# Reading an antibody interface on a DUF2442 protein

The starting design is an antibody Fv set against a bacterial DUF2442 domain-containing protein, with the heavy-chain loops making most of the contacts. Every structure and binding outcome here comes from computation, not from measurement.

Target: MIRRIQKFEALPELQLFVRFDDGKAVVYDVLDDVRDIPSYAPLETVPGLFAQVQLDQSRTCVFWNEDIDLPSDVIYDFGREVSDSTTSIES

Starting design: VH: QVQLQESGPGLVKPSETLSVTCTVSGGSISDIIDIWGWIRQPPGKGLEWIGSIYVFGVTWYNPSLKSRVTISVDTSKNQFSLKLSSVTAADTAVYYCARGEFDSDSFAGSGSDGYFQHWGQGTLVTVSS VL: DIQMTQSPSTLSASVGDSVTITCRASQSINNFLAWYQQKPGKAPKLLIYKASSLESGVPSRFSGSGSGTEFTLTISSLQPDDFATYYCQQSFDFTLTFGQGTKLEIK

The two are predicted to dock like this:
């Protein structure tokens, strides 16, 4: 299943809000990636870089520059699901 | 139209905890991407951002106040609240609650869209011994 | 923290004048700047966001420009209702900061 991103927001403390076309919404913590991937250090150390996140044309990847990106399926699978809705979820 | 109204104690003694609550009417606090903020203004002085919260519990605080600040949201009451501990006379201010509605761009994130379209009328809290 | 410095601190002008208020950032904030108007005893009101975008319901005599470190708010053809205090606010960082304010007074 291709996980297309409908909407996304940079949040404080290296977190991303992401809502997918299927209605799932997550908060994804990028800090683990920064700790594990040395080339991601600029997300923490370069002022304003994290907030400049962009979505690729296919809506399957967010990116900050040529060296730092994050695939939608990783965000979908490892993000913490969030909702303000009490509507039942049917799978 | 969304309306915000602060309610607070008016007077707080030094070293105690200042508590202000913002009640939202004419709309719901449950929009997951809106940001809810607290801003204060000492009498005759400028504006100071205290902190903000998303409804899903992510918070961010002014570093100068972070050790003393807690912001929380209660969606069942359509309210969000500020607690500021260990107050001094320097914490005397009008306290405003505010709502930021983030613009959705399909290909660019918020880019730090931390500006506030809706404000309460403010409530004065005086810290006096 | 990103420091925002407004100039002038106080500005005197007459109805019908055009005025410019300046806001400088201590580092580049791209276009992540908002302008607010505040009248005595009232909450701030958003005028401009993203440096130059006019908030809905705000008269077109208000305009914003700039990027990077230097920004301006211009009010053309001042009306009596425009005499107020104006604040800039950056949102480039998650730690939000305001300028110290510019009071626009009637001459």
């Amino acid at each position: 299943m291709i996980r297309r991103i409908q909407k996304f927001e940079a949040l404080p403390e290296l977190q991303l809000f992401v809502r997918f076309d299927d209605g799932k919404a997550v908060v994804y913590d990028v800090l683990d990636d920064v700790r594990d991937i040395p080339s991601y250090a600029p997300l923490e150390t370069v002022p304003g870089l994290f907030a400049q996140v962009q979505l690729d044309q296919s809506r399957t990847c967010v990116f900050w520059n040529e060296d730092i990106d994050l695939p939608s399926d990783v965000i979908y699978d490892f993000g913490r699901e969030v909702s303000d809705s009490t509507t039942s979820i049917e799978s | 139209q969304v309306q915000l109204q602060e309610s607070g104690p008016g007077l707080v003694k030094p070293s105690e905890t200042l508590s202000v609550t913002c009640t939202v009417s004419g709309g719901s606090i449950s929009d997951i991407i809106d940001i809810w903020g607290w801003i204060r203004q000492p009498p005759g002085k400028g504006l100071e951002w205290i902190g903000s919260i998303y409804v899903f519990g992510v918070t961010w605080y002014n570093p100068s106040l972070k050790s003393r600040v807690t912001i929380s949201v209660d969606t069942s009451k359509n309210q969000f609240s500020l607690k500021l501990s260990s107050v001094t006379a320097a914490d005397t201010a009008v306290y405003y609650c505010a709502r930021g509605e983030f613009d959705s761009d399909s290909f660019a994130g918020s880019g730090s869209d931390g500006y506030f379209q809706h404000w309460g009328q403010g409530t004065l809290v005086t810290v006096s011994s | 923290d990103i420091q925002m410095t407004q100039s002038p601190s106080t500005l005197s002008a007459s109805v019908g004048d055009s005025v410019t208020i300046t806001c400088r950032a201590s580092q580049s904030i791209n276009n992540f700047l908002a302008w607010y108007q505040q009248k005595p005893g009232k909450a701030p009101k958003l005028l401009i966001y993203k440096a130059s975008s006019l908030e809905s319901g705000v008269p077109s005599r208000f305009s914003g420009s700039g990027s990077g470190t230097e920004f301006t708010l211009t009010i053309s053809s001042l009306q009596p209702d425009d005499f107020a205090t104006y604040y800039c606010q950056q949102s480039f960082d998650f730690t939000l900061t305001f300028g110290q304010g510019t009071k626009l007074e009637i001459k």

H: and L: mark the antibody's heavy and light chains, each numbered sequentially, and unprefixed residues belong to the target. CDR-H1 and CDR-H2 cover a hydrophobic patch formed by Leu11, Phe17, Val27 and Val82. CDR-H3 reaches from Lys7 and Glu9 to Leu55, while CDR-L3 lies beside Pro12 and Gly48. Each mutant is built from and compared with the template, the best design so far.

## CDR-H2 and CDR-L3 around Leu11

The first mutant changes H:tryptophan 60 to lysine and L:phenylalanine 94 to valine. H:Trp60 rests on Pro12 and Glu13, and L:Phe94 covers Ala10, Leu11 and Pro12. The predicted consequence is greatly weakened binding. No reliable pose emerges, perhaps because Pro12 loses both neighboring aromatic rings at once.

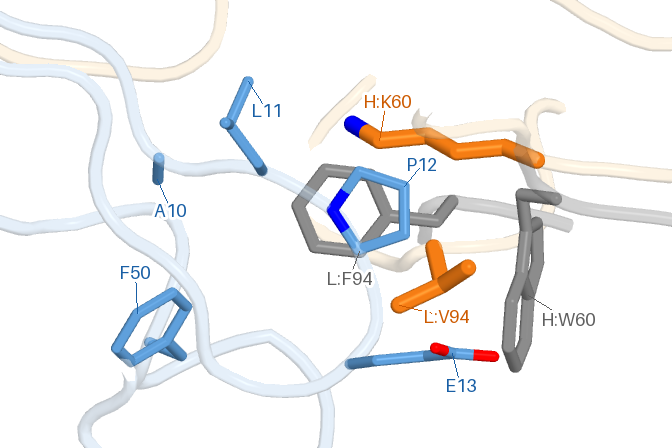
H:Trp60 to lysine and L:Phe94 to valine near Leu11, Pro12 and Glu13, with old side chains gray, new ones orange and target residues blue. Only one of the repeated predictions is pictured each time, with dashes for its possible hydrogen bonds; the description keeps to bonds found in a majority of the models.

Next come H:tyrosine 54 to histidine, H:phenylalanine 56 to glycine and L:phenylalanine 94 to leucine. All three original rings touch Leu11, and H:Phe56 also meets Phe17, Val27 and Val82. For this mutant, computed binding is much lower. Its placement is uncertain, but glycine would leave much of the hydrophobic patch uncovered.

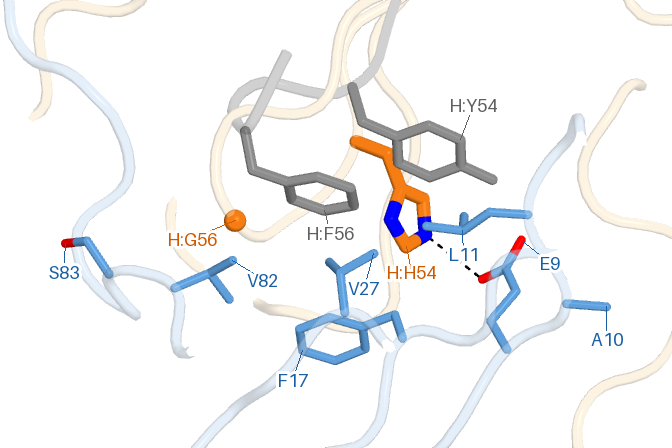
H:Phe56 to glycine and H:Tyr54 to histidine near Leu11, Phe17, Val27 and Val82.

## CDR-H1 and the middle of CDR-H3

Another mutant combines H:serine 30 to tyrosine, H:phenylalanine 107 to proline and L:phenylalanine 92 to histidine. H:Ser30 grazes Asp84, L:Phe92 lies against Gly48, and H:Phe107 contacts Leu55 and Asp56, with a backbone hydrogen bond to Leu55. This sequence is predicted to bind more loosely. L:His92 hydrogen-bonds to Gln52, but the other new residues find no lasting partner, and the pose moves, separating H:Phe56 from Leu11 and Val27. Proline, rigid and lacking an amide hydrogen, may disrupt the loop's backbone pairing.

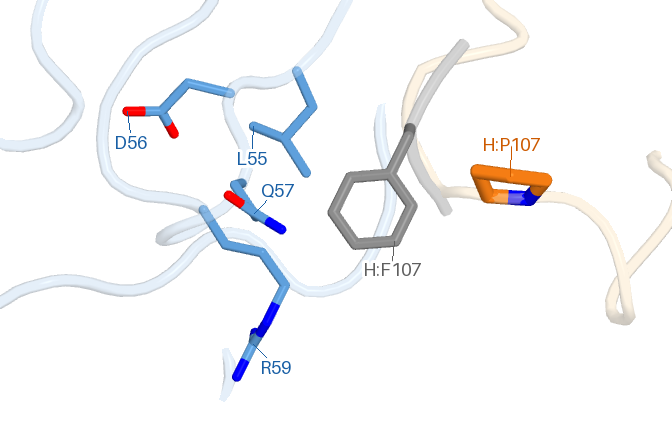
H:Phe107 to proline near Leu55 and Asp56.

Now H:serine 30 goes to leucine, H:isoleucine 33 to histidine and H:phenylalanine 56 to histidine. H:Ser30 is peripheral, H:Ile33 touches Lys7 and Phe17, and H:Phe56 sits on the hydrophobic patch. In the modelled complex, this mutant binds less favorably than the template. It has no dependable pose, and polar histidines are plausibly poor partners for Phe17.

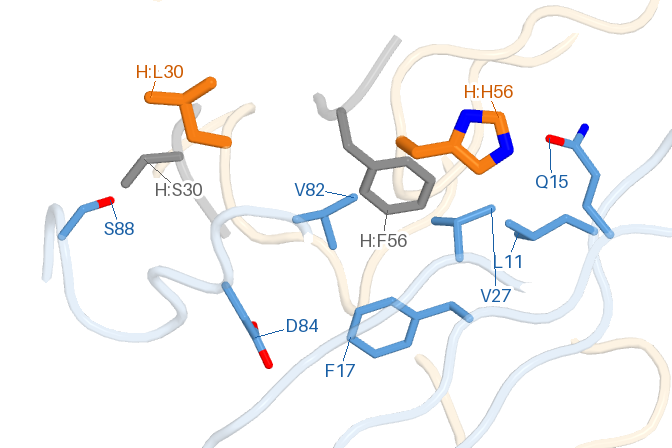
H:Phe56 to histidine and H:Ser30 to leucine near Leu11, Phe17, Val27 and Asp84.

The following pair is H:serine 30 to arginine, beside Asp84, and H:phenylalanine 107 to tyrosine, at Leu55 and Asp56. With these introduced, the predicted verdict is essentially no change. H:Arg30 only brushes Ile89. H:Tyr107 keeps the backbone bond to Leu55 but loses the packing, and H:Gly109 loses its backbone bond to Val53. These contacts may contribute little.

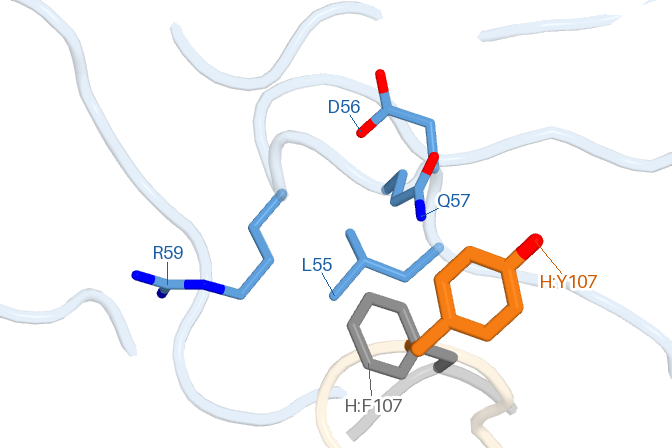
H:Phe107 to tyrosine near Leu55 and Asp56.

Within CDR-H1, a mutant changes H:aspartate 31 to asparagine and H:isoleucine 33 to leucine. H:Asp31 has no consistent partner, while H:Ile33 meets Lys7 and Phe17. Should both changes be made, predicted recognition continues about unaltered. H:Asn31 stays unengaged, and H:Leu33 touches Glu9 and Phe17. The pose slides and sheds some contacts, including the backbone bond to Leu55, but leucine probably preserves the nonpolar cover on Phe17.

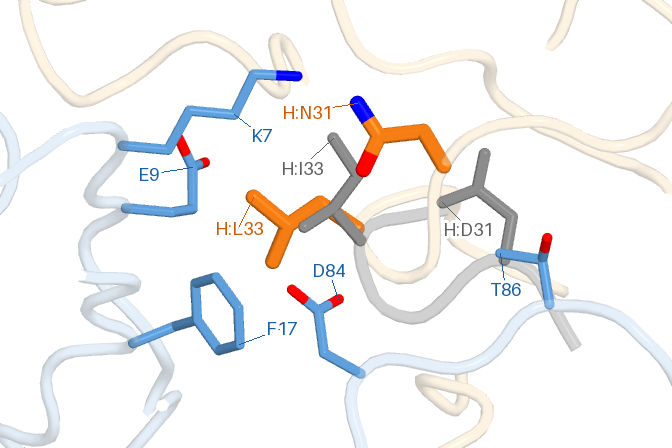
H:Ile33 to leucine and H:Asp31 to asparagine near Lys7, Glu9 and Phe17.

A conservative set follows: H:isoleucine 32 to valine, H:aspartate 105 to glutamate and H:phenylalanine 107 to tyrosine. H:Ile32 lies against Phe17, Ser83 and Asp84, H:Asp105 has no regular contact, and H:Phe107 holds Leu55. The computed consequence is preserved binding. H:Val32 retains Phe17 and Asp84, H:Glu105 skims Lys7 and Gln6, and H:Tyr107 skims Phe8 and Leu55. Again, the original grip on Leu55 appears dispensable.

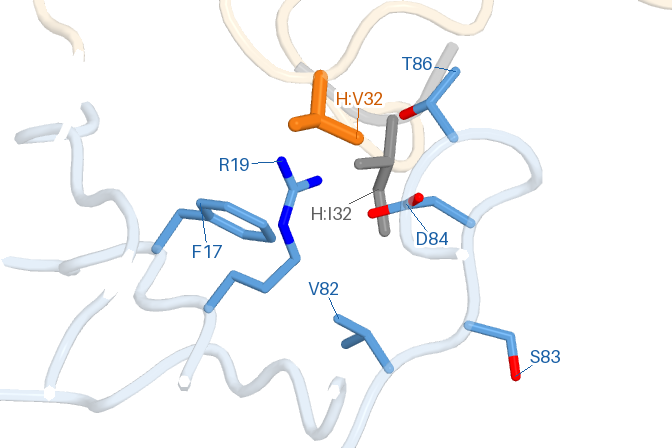
H:Ile32 to valine near Phe17, Ser83 and Asp84.

## The hydrophobic patch and its rim

The starting design, still the template, next receives H:phenylalanine 56 to tyrosine, H:threonine 59 to isoleucine and L:phenylalanine 94 to histidine. H:Phe56 covers the patch, H:Thr59 lightly meets Pro12, and L:Phe94 spans Ala10 to Pro12. For this combination, predicted binding is far lower, with no trustworthy pose. Adding polar groups to two hydrophobic contacts could be costly, though the threonine change may also matter.

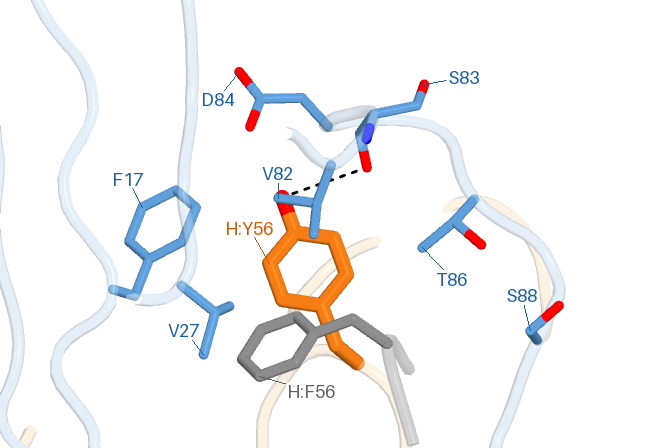
H:Phe56 to tyrosine near Phe17, Val27 and Val82.

Another mutant takes H:isoleucine 33 to valine, H:valine 58 to proline and L:phenylalanine 94 to glycine. H:Ile33 touches Lys7 and Phe17, while the other two both touch Leu11. This sequence is expected to bind much more loosely. No clear arrangement is found. Smaller side chains would remove nonpolar surface, and proline could distort CDR-H2.

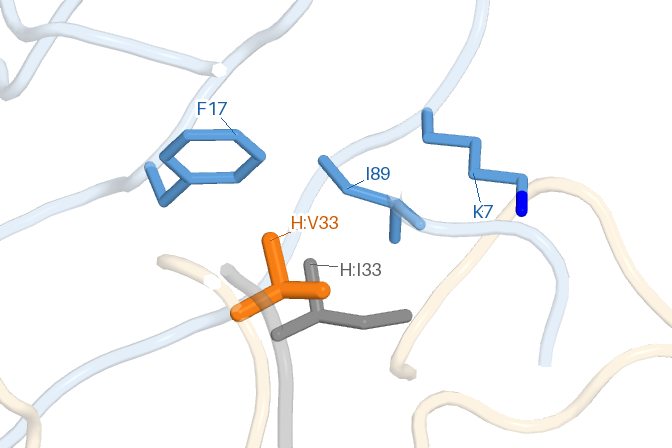
H:Ile33 to valine near Lys7 and Phe17.

Then come H:isoleucine 33 to phenylalanine, H:threonine 59 to valine and L:phenylalanine 94 to isoleucine. The first sits on Lys7 and Phe17, and the others border Pro12. In the model, this mutant binds less favorably than the template. H:Phe33 meets Phe17 and Arg19, H:Val59 disengages, and L:Ile94 keeps only Pro12. The pose is displaced and H:Phe56 leaves Leu11, suggesting that shape matters as well as hydrophobicity.

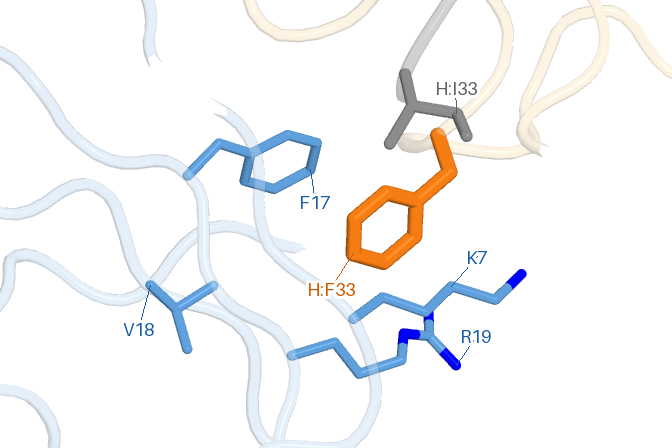
H:Ile33 to phenylalanine near Lys7, Phe17 and Arg19.

At the rim, a mutant changes H:threonine 59 to isoleucine, H:serine 104 to isoleucine and L:phenylalanine 92 to tyrosine. The originals lie by Pro12, Lys7 and Gly48, respectively. If these are introduced, the predicted verdict is severe impairment. The pose is unresolved, and the modest original contacts do not explain so large a loss.

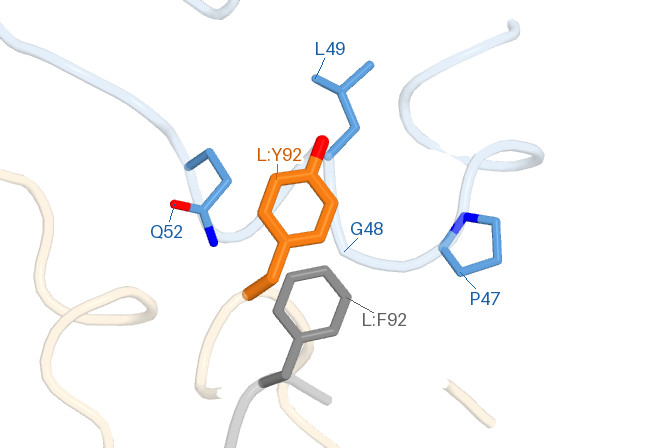
L:Phe92 to tyrosine near Pro47 and Gly48.

## The strand around Lys7 and Glu9

The next changes are H:isoleucine 33 to leucine, H:phenylalanine 102 to aspartate and L:asparagine 30 to leucine. H:Ile33 contacts Lys7 and Phe17, H:Phe102 leans on Glu9, and L:Asn30 grazes Gln52. Should these be made, predicted recognition improves, and this mutant becomes the template.

H:Asp102 forms a salt bridge with Lys7, though it also sits near the like-charged Glu9. H:Leu33 spans Lys7, Glu9 and Phe17, while L:Leu30 still only grazes Gln52. The salt bridge is the likeliest cause, since H:Leu33 appeared earlier in a neutral mutant, but no change is tested alone.

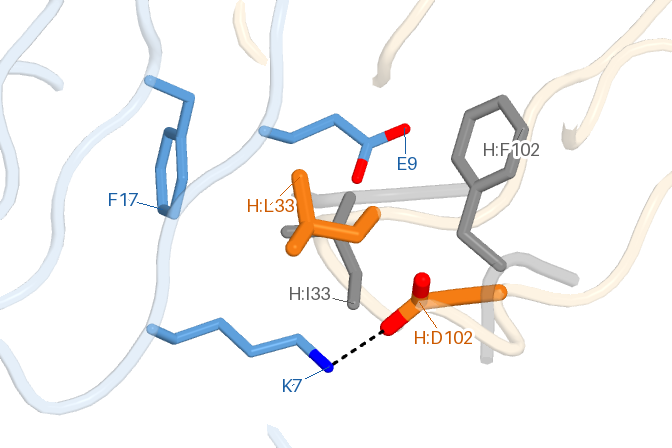
H:Ile33 to leucine and H:Phe102 to aspartate near Lys7, Glu9 and Phe17.

On this template, H:serine 104 goes to glutamate, H:phenylalanine 107 to leucine and H:alanine 108 to valine. H:Ser104 now hydrogen-bonds to Lys7 and Glu9, H:Phe107 holds Leu55 and Asp56, and H:Ala108 brushes Phe8, Val53 and Gln54. The predicted consequence is strengthened binding, so all three are carried forward.

H:Leu107 settles against Gln6 and Phe8 and pairs its backbone with Phe8, which H:Val108 also contacts. H:Glu104 has only a glancing contact with Lys7, but H:Asp103 and H:Ser106 gain backbone hydrogen bonds to that lysine, and H:Tyr54 bonds to Glu9. The benefit probably comes from CDR-H3 fitting more closely along the target strand.

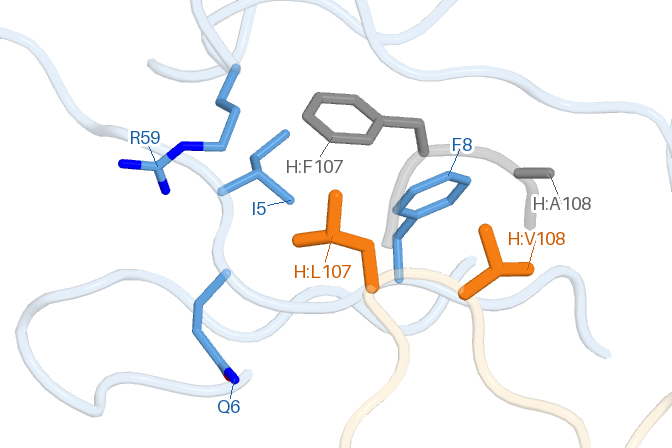
H:Phe107 to leucine and H:Ala108 to valine near Gln6 and Phe8, with the old binder laid onto the new pose.

## Between Glu9 and the target's tail

A further mutant changes H:tyrosine 61 to lysine and H:serine 112 to glycine. H:Tyr61 has no stable partner, whereas H:Ser112 lies against Glu9 and hydrogen-bonds to it through backbone and side chain. For this pair, computed binding is higher, and the mutant becomes the template.

H:Lys61 hydrogen-bonds to the backbone of the terminal Ser91, and framework H:Thr70 meets Glu90. H:Gly112 keeps the backbone bond to Glu9, and H:Asp102 is no longer close to that acid. Securing the tail, easing charge repulsion or both could explain the gain.

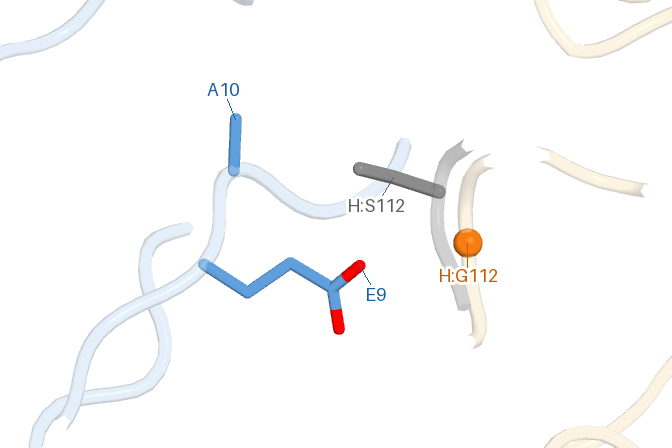
H:Ser112 to glycine near Glu9 and Ala10.

In CDR-H2, H:tyrosine 54 goes to serine and H:glycine 57 to alanine. H:Tyr54 bonds to Glu9 and covers Leu11, while H:Gly57 skims Ile89 and Ser91. This sequence is predicted to bind far more loosely and is set aside. It yields no convincing pose. Serine is probably too short for both of tyrosine's roles, and alanine may strain the loop.

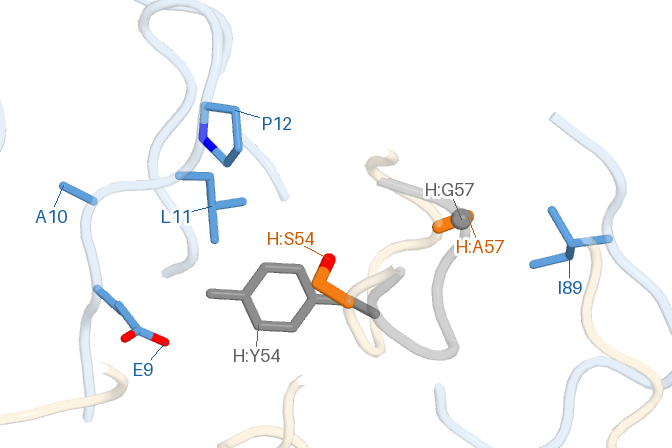
H:Tyr54 to serine and H:Gly57 to alanine near Glu9, Leu11 and Ile89, with the mutant laid onto the template's pose.

## What the target favors

The best design carries H:Leu33, H:Lys61, H:Asp102, H:Glu104, H:Leu107, H:Val108, H:Gly112 and L:Leu30. It is predicted to bind far better than the start, with a confidently modelled interface.

Final design: VH: QVQLQESGPGLVKPSETLSVTCTVSGGSISDILDIWGWIRQPPGKGLEWIGSIYVFGVTWKNPSLKSRVTISVDTSKNQFSLKLSSVTAADTAVYYCARGEDDEDSLVGSGGDGYFQHWGQGTLVTVSS VL: DIQMTQSPSTLSASVGDSVTITCRASQSILNFLAWYQQKPGKAPKLLIYKASSLESGVPSRFSGSGSGTEFTLTISSLQPDDFATYYCQQSFDFTLTFGQGTKLEIK

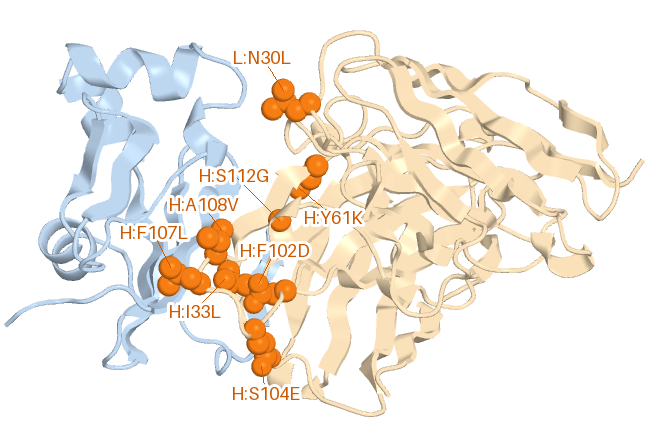
The final complex, with the target pale blue, the binder pale orange and side chains that differ from the start as orange spheres.

The predictions favor nonpolar cover over Leu11, Pro12 and Phe17. H:Phe56 spans the patch, aliphatic residues at H:32 and H:33 meet Phe17, and H:Trp60 and L:Phe94 flank Pro12. H:Tyr54 covers Leu11 while offering Glu9 a hydrogen bond, and L:Phe92 rests on Pro47 and Gly48.

Along the strand, they favor an acid at H:102 facing Lys7, aliphatic side chains at H:107 and H:108 against Phe8, and a glycine-rich stretch bonding to Phe8 and Glu9 through its backbone. At the tail, H:Lys61 and H:Thr59 provide polar partners for Ser91, and the heavy framework pairs its backbone with Ile89 and Ser91.

The predictions argue against replacing the aromatics at H:54, H:56, H:60, L:92 and L:94, putting proline at H:58 or H:107, or making H:59 nonpolar. Each warning rests on changes made in combination. Further acids near Glu9 also deserve caution, because H:Asp113 already lies close to it.